# Editing a minibinder against a bacterial DUF4180 protein

The starting design is a 66-residue minibinder that rests two helices against its target, a bacterial DUF4180 domain-containing protein.

Target sequence: MNINIIETPKGCISYCKYLDDQVIKTTSDFLEILLTCKTQIIAIDKKTFTDDFFDLKSGLAGEFLQKVSNYRKKLMIIGDFNNLMSNSLKSFIYESNNSGFVLFVENIELGIDLLY

Starting binder: MSEEVREEYVEMLRFQLDKAVEKKRELIEAIRSGSSEEEVRRLARELIAILLVAIFIIKILEAGDN

Computed backbone of the complex, before any changes:
Amino acid sequence: MNINIIETPKGCISYCKYLDDQVIKTTSDFLEILLTCKTQIIAIDKKTFTDDFFDLKSGLAGEFLQKVSNYRKKLMIIGDFNNLMSNSLKSFIYESNNSGFVLFVENIELGIDLLY
Amino acid sequence: MSEEVREEYVEMLRFQLDKAVEKKRELIEAIRSGSSEEEVRRLARELIAILLVAIFIIKILEAGDN
Repeated sequence: MNINIIETPKGCISYCKYLDDQVIKTTSDFLEILLTCKTQIIAIDKKTFTDDFFDLKSGLAGEFLQKVSNYRKKLMIIGDFNNLMSNSLKSFIYESNNSGFVLFVENIELGIDLLY
Repeated sequence: MSEEVREEYVEMLRFQLDKAVEKKRELIEAIRSGSSEEEVRRLARELIAILLVAIFIIKILEAGDN
């Protein structure tokens, strides 16, 4: 996983781009990213996460929200969310985008626009 | 919201509130035992984070008839 710093009018973003076999599988993997990134705003490619993250029964999404809140970070997950998803995941993403807790967006430019 | 989806979020909420109860006990004990300011602050931040996630789940359930 490659981390690039992006300067924007709304602040600096640590963009964790998907590379080869980088997969965020556990809460510890995610926490390491939060602690390594010095910026308040963090963007991560959806492909970096294990499929289990997007199965709400795994508990990973809830744990990640908790870590984001605990460390006072703003998180964007960049990827294609237009495909069929479970109804549970649809509700999760809708409320998260609506409240600004974590932004699930197709590209980082849209995520920057939705930051407030 | 289907009954299946609602039950999934109820289970997530129960799990999250159980964590809040345990963290609350840790925080209160740390305060009463005179733990360092840093340790008390750490426990308080963790509890706040747990509660914010619980609130997020409650908002989904509140909106869930749509």

The binder's first helix reaches target residues around Leu56, Gln66 and Ser88. Its second lies across target Leu65 to Asn70 and extends to Phe92, Glu95 and Phe101. Nothing here has been made or tested, so all structures and outcomes are computed predictions.

Each trial edits the best design so far, called the reference, and is compared with it.

## Trial 1

What happens when binder Val5 goes to Thr and Glu8 to Arg? Val5 touches target Asn87 and Ser88, while Glu8 lies against Lys57 and hydrogen-bonds to Ser88.

Result: The pair is computed to be strongly unfavorable, with no reliable placement on the target. Arginine may repel Lys57, but neither edit is isolated. The starting design remains the reference.

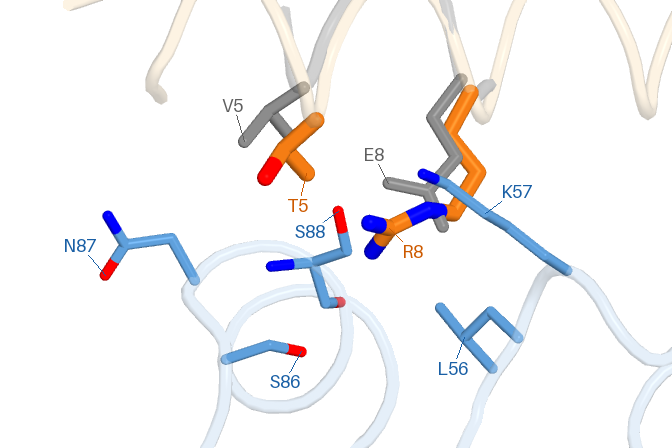
Val5 to Thr and Glu8 to Arg, overlaid on the reference pose near target Lys57, Asn87 and Ser88, with old side chains gray, new ones orange and target residues blue. Dashes in these pictures mark polar contacts in a single prediction; only those that persist from model to model count as bonds in the text.

## Trial 2

How does binder Ala49 to Leu fare? The alanine sits against target Gln66, Ser69 and Asn70.

Result: The variant scores far below the reference and is dropped. Its binding position is uncertain, plausibly because leucine needs more room than this close approach allows.

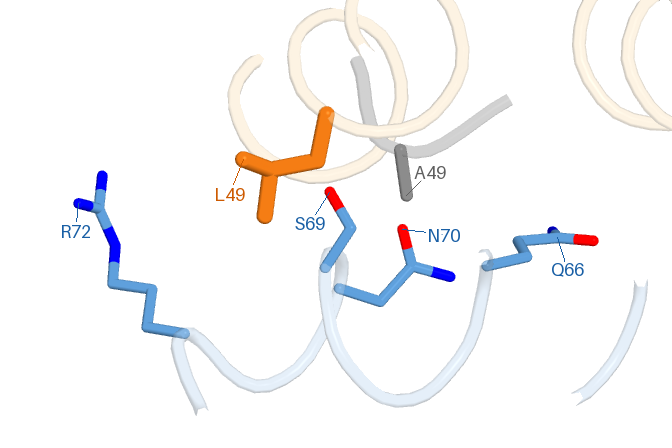
Ala49 to Leu beside target Gln66, Ser69 and Asn70.

## Trial 3

What follows from binder Glu46 to Ala with Phe56 to Met? Glu46 grazes target Asn70, while Phe56 nestles among Leu65, Phe92, Glu95, Ser96 and Phe101.

Result: The predicted effect is strongly negative, and no dependable pose emerges. Flexible methionine may fill the largely hydrophobic site less well than a ring, though either edit could contribute. Neither is kept.

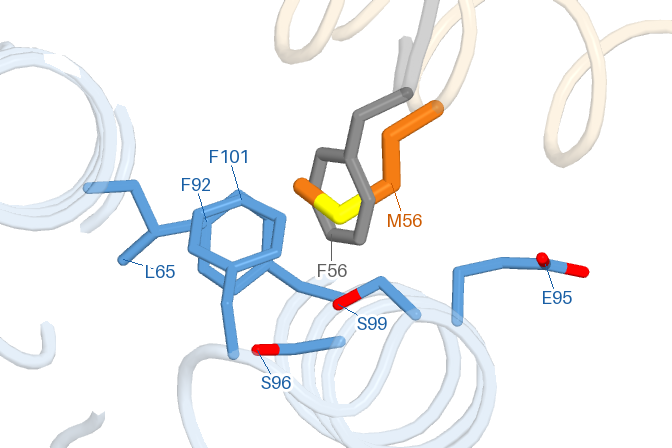
Phe56 to Met among target Leu65, Phe92, Glu95 and Phe101.

## Trial 4

What about binder Ala49 to Gly with Phe56 to Leu? Ala49 meets target Gln66, Ser69 and Asn70, and Phe56 occupies the site lined by Leu65, Phe92 and Phe101.

Result: These edits are expected to reduce affinity sharply and are discarded. The model cannot place the variant with confidence. Both remove contact surface, and glycine may also loosen the helix.

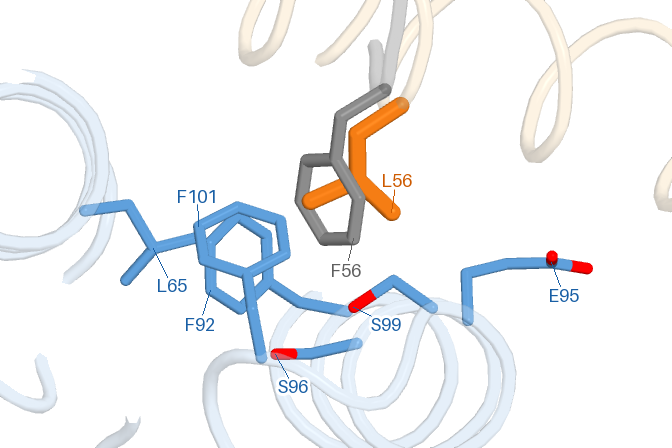
Phe56 to Leu near target Leu65, Phe92 and Phe101.

## Trial 5

How do binder Tyr9 to Leu and Val53 to Thr affect the interface? Tyr9 touches target Leu56, Ser88 and Ser91 and hydrogen-bonds to the backbone of Ser88 and Phe92. Val53 contacts Leu65 and Gln66.

Result: The variant scores far below the reference, which stands. With no trustworthy pose, the cause is open: losing the ring could matter, as could placing a hydroxyl beside hydrophobic Leu65.

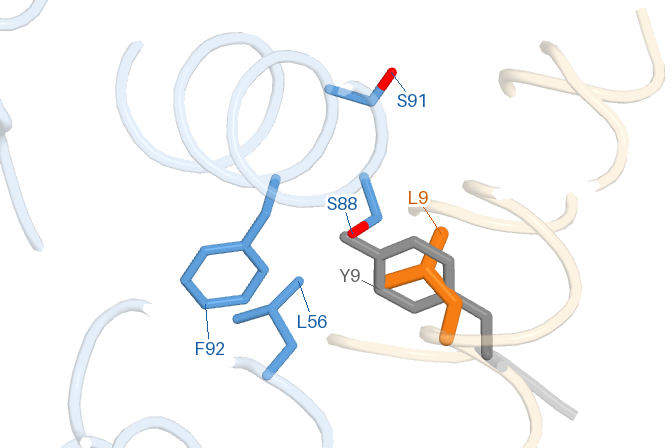
Tyr9 to Leu near target Leu56, Ser88, Ser91 and Phe92.

## Trial 6

What comes of binder Tyr9 to His with Met12 to Ile? Tyr9 spans target Leu56, Ser88 and Ser91, while Met12 only brushes Leu56.

Result: The combination is computed to be highly unfavorable, leaves the pose unresolved and is set aside. Histidine's smaller, more polar ring may suit Leu56 poorly, but isoleucine's share is unknown.

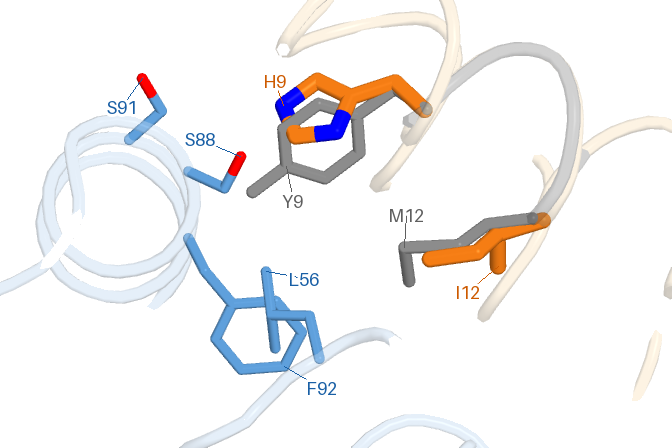
Tyr9 to His and Met12 to Ile, overlaid on the reference pose near target Leu56, Ser88 and Phe92.

## Trial 7

How does binder Phe56 to Leu fare alongside Ile60 to Val? Both original residues touch target Glu95, and Phe56 also meets Leu65, Phe92, Ser96 and Phe101.

Result: The predicted effect is heavily negative, so the reference is unchanged. No credible pose appears. Shrinking two side chains a helical turn apart may leave this patch underfilled.

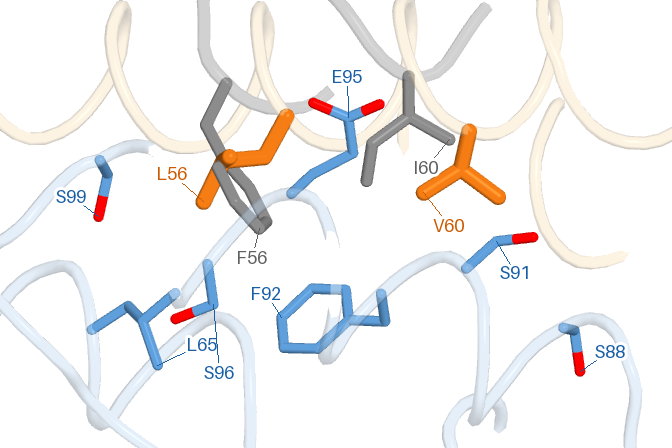
Phe56 to Leu and Ile60 to Val near target Leu65, Phe92 and Glu95.

## Trial 8

What does binder Tyr9 to Phe do alone? Tyrosine lies against target Leu56, Ser88 and Ser91, with hydrogen bonds to the backbone of Ser88 and Phe92.

Result: The edit is expected to enhance affinity, and the variant becomes the reference. Phe9 gives up the hydrogen bonds, keeps the other contacts and now leans against target Phe92. Elsewhere, binder Gln16 loses its hydrogen bond to target Gln66, and binder Lys19 its salt bridge to target Glu63. The improvement despite these losses suggests that a nonpolar ring suits this site better than one carrying a hydroxyl.

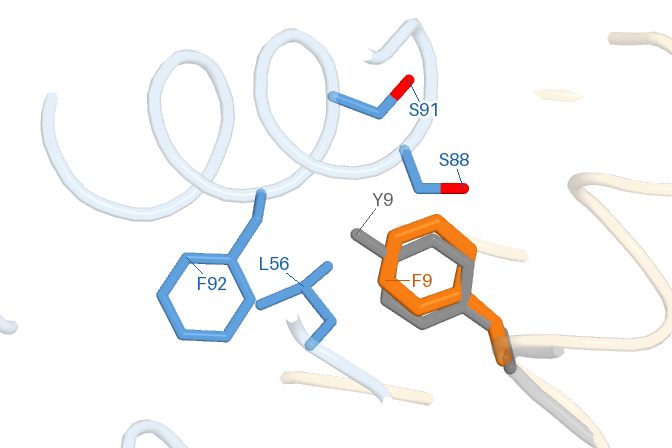
Tyr9 to Phe among target Leu56, Ser88, Ser91 and Phe92.

## Trial 9

What does binder Phe56 to Leu do alone? The ring contacts target Leu65, Phe92, Glu95, Ser96 and Phe101.

Result: The variant scores far below the reference and is not kept. Leu56 of the binder reaches only target Phe92 and Glu95. Binder Ile60 gains contact with target Ser91, but binder Val5 and Lys59 lose touch with target Asn87 and Glu95, respectively. Leucine seems unable to span the site as the flat ring does.

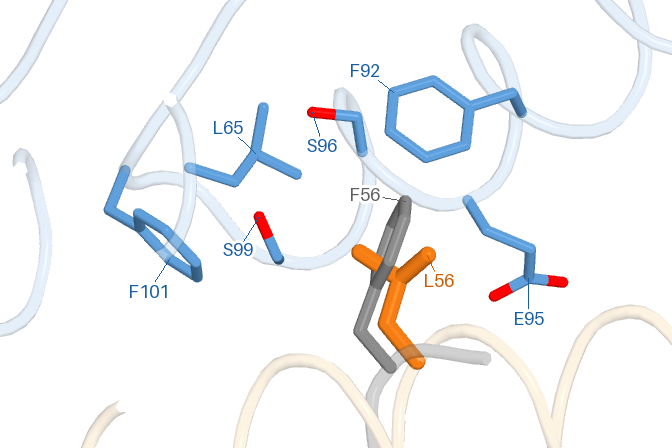
Phe56 to Leu beside target Leu65, Phe92, Glu95 and Phe101.

## Trial 10

What if binder Glu46 goes to Lys and Ala49 to Leu? Glu46 now has a backbone hydrogen bond with target Asn70, and Ala49 abuts Gln66, Ser69 and Asn70.

Result: The pair is computed to be very unfavorable and is dropped, with its docking uncertain. Crowding by leucine could suffice, as in trial 2, so lysine's effect is unclear.

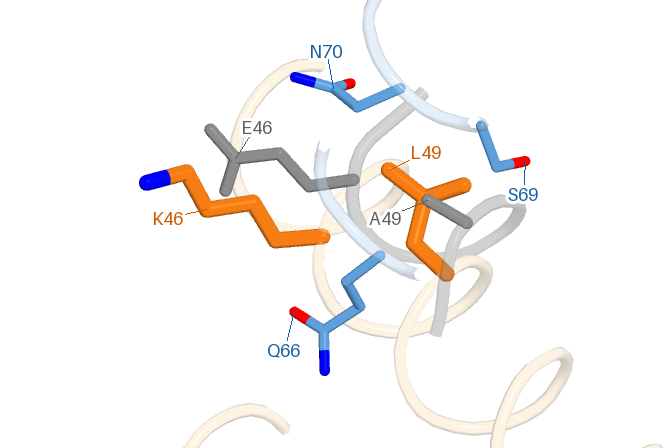
Glu46 to Lys and Ala49 to Leu near target Gln66, Ser69 and Asn70.

## Trial 11

How do binder Glu8 to Arg and Phe56 to Trp fare? Glu8 touches target Lys57, hydrogen-bonds to Ser88 and lies near similarly charged Asp55. Phe56 sits among Leu65, Phe92 and Phe101.

Result: A large reduction in affinity is expected, and the reference stays. No convincing pose is found. Tryptophan may be too bulky, or arginine may repel Lys57 despite complementing Asp55.

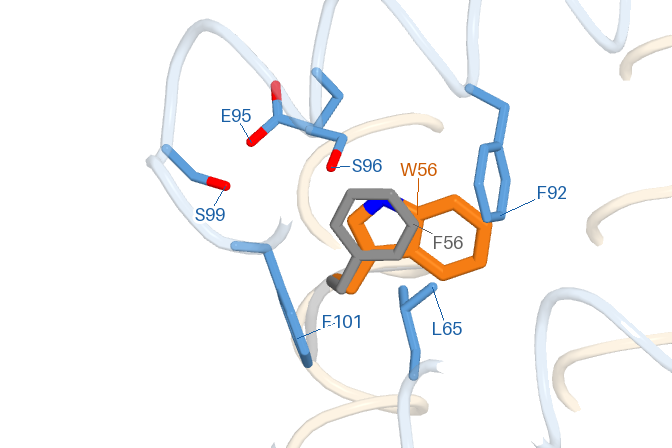
Phe56 to Trp, overlaid on the reference pose near target Leu65, Phe92 and Phe101.

## Trial 12

What follows from binder Glu46 to Leu with Phe56 to Val? Glu46 has its backbone hydrogen bond with target Asn70, and Phe56 bridges Leu65, Phe92 and Phe101.

Result: The predicted effect is strongly negative, the placement is unreliable, and neither edit carries forward. Valine probably leaves much of the ring's space empty, though the edits are not separated.

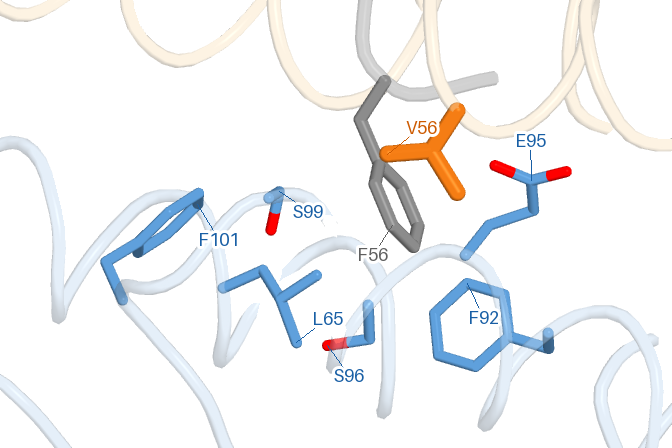
Phe56 to Val near target Leu65, Phe92 and Phe101.

## Trial 13

What about binder Arg45 to Met with Ala49 to Leu? Arg45 lies against target Arg72, another positive charge, while Ala49 faces Gln66, Ser69 and Asn70.

Result: The variant scores far below the reference, lacks a dependable pose and is discarded. Any relief of charge repulsion is apparently outweighed by leucine at position 49.

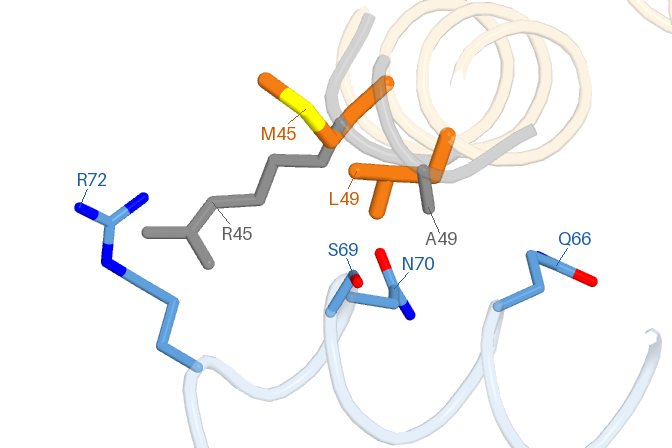
Arg45 to Met and Ala49 to Leu near target Ser69, Asn70 and Arg72.

## Trial 14

What comes of binder Gln16 to Phe with Ile50 to Thr? Gln16 now only skims target Gln66, while Ile50 rests against it.

Result: The predicted effect is positive, making this the new reference. Phe16 settles against target Gly62, Thr50 keeps only marginal contact with Gln66, and binder Lys19 loses its hydrogen bond to Gln66. Glycine leaves backbone exposed that a flat ring may cover well, but the credit belongs to the pair.

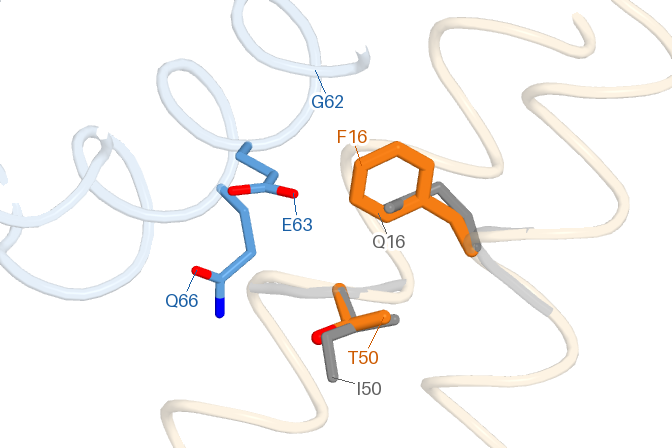
Gln16 to Phe and Ile50 to Thr near target Gly62, Glu63 and Gln66.

## Trial 15

How do binder Leu52 to Asp and Lys59 to His fare? In the reference, Leu52 touches target Phe101 and Lys59 touches Glu95.

Result: The pair is computed to be favorable and joins the reference. Asp52 still meets target Phe101 and adds a hydrogen bond to Ser69, while His59 stays against Glu95. The new bond may explain the gain, although neither edit is tried alone.

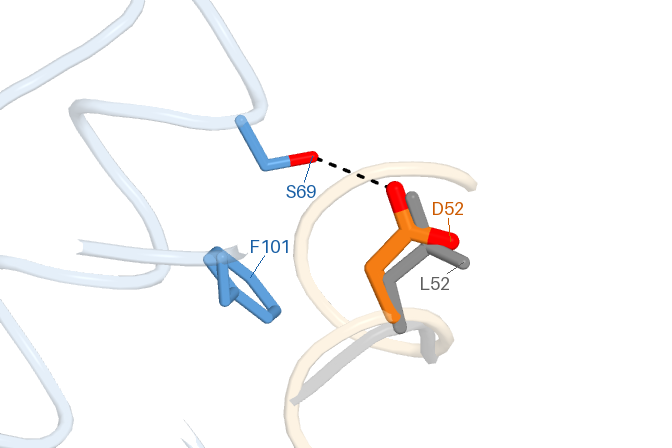
Leu52 to Asp beside target Ser69 and Phe101.

## Trial 16

What happens with binder Phe9 to Ser and Phe56 to Asn? Phe9 contacts target Leu56, Ser88, Ser91 and Phe92, while Phe56 contacts Leu65, Phe92, Glu95, Ser96 and Phe101.

Result: The edits are expected to reduce affinity greatly and are not kept. Ser9 makes no lasting target contact, and Asn56 reaches only Glu95. Binder Asp52 leaves target Phe101, while binder Arg45 and Ile60 gain contacts with target Arg72 and Ser91, respectively. Small polar groups probably cannot replace the rings flanking Phe92.

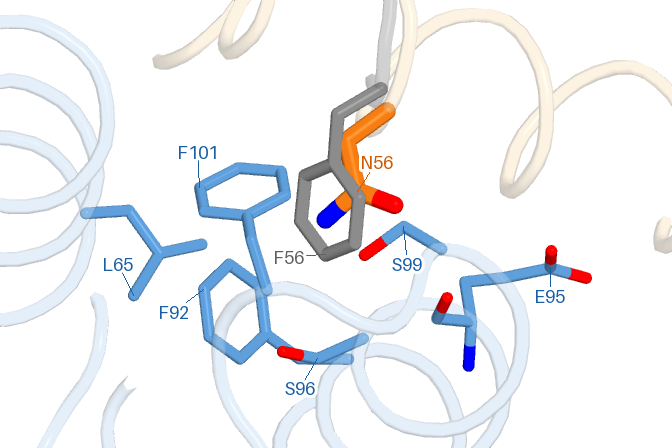
Phe56 to Asn near target Phe92, Glu95 and Phe101.

## What the target wants

The best design comes from trial 15 and carries Tyr9 to Phe, Gln16 to Phe, Ile50 to Thr, Leu52 to Asp and Lys59 to His. It scores far above the start, with a confidently predicted interface.

Final binder: MSEEVREEFVEMLRFFLDKAVEKKRELIEAIRSGSSEEEVRRLARELIATLDVAIFIIHILEAGDN

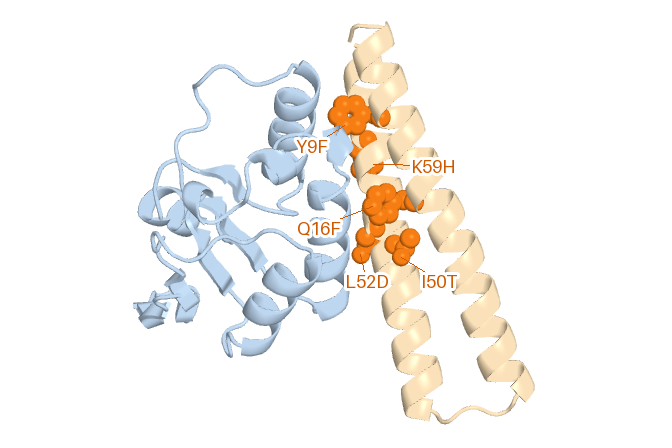
The final complex, with the target pale blue, the binder pale orange and side chains that differ from the start as orange spheres.

The predictions favor phenylalanine at binder positions 9 and 56, both against target Phe92, and small alanine at 49, close to target Gln66, Ser69 and Asn70. These preferences have support from single edits.

Paired edits favor Phe16 over target Gly62 together with Thr50, and Asp52 bonded to target Ser69 together with His59. Binder Val5, Val53 and Ile60 supply further nonpolar contact, while Glu8 forms a salt bridge with target Lys57 in the final model, though none is varied alone.

The predictions argue most clearly against leucine at binder position 49 and against replacing Phe56, since every variant with a substitute there scores far lower. With less certainty, they also disfavor arginine at 8 and smaller side chains at 9.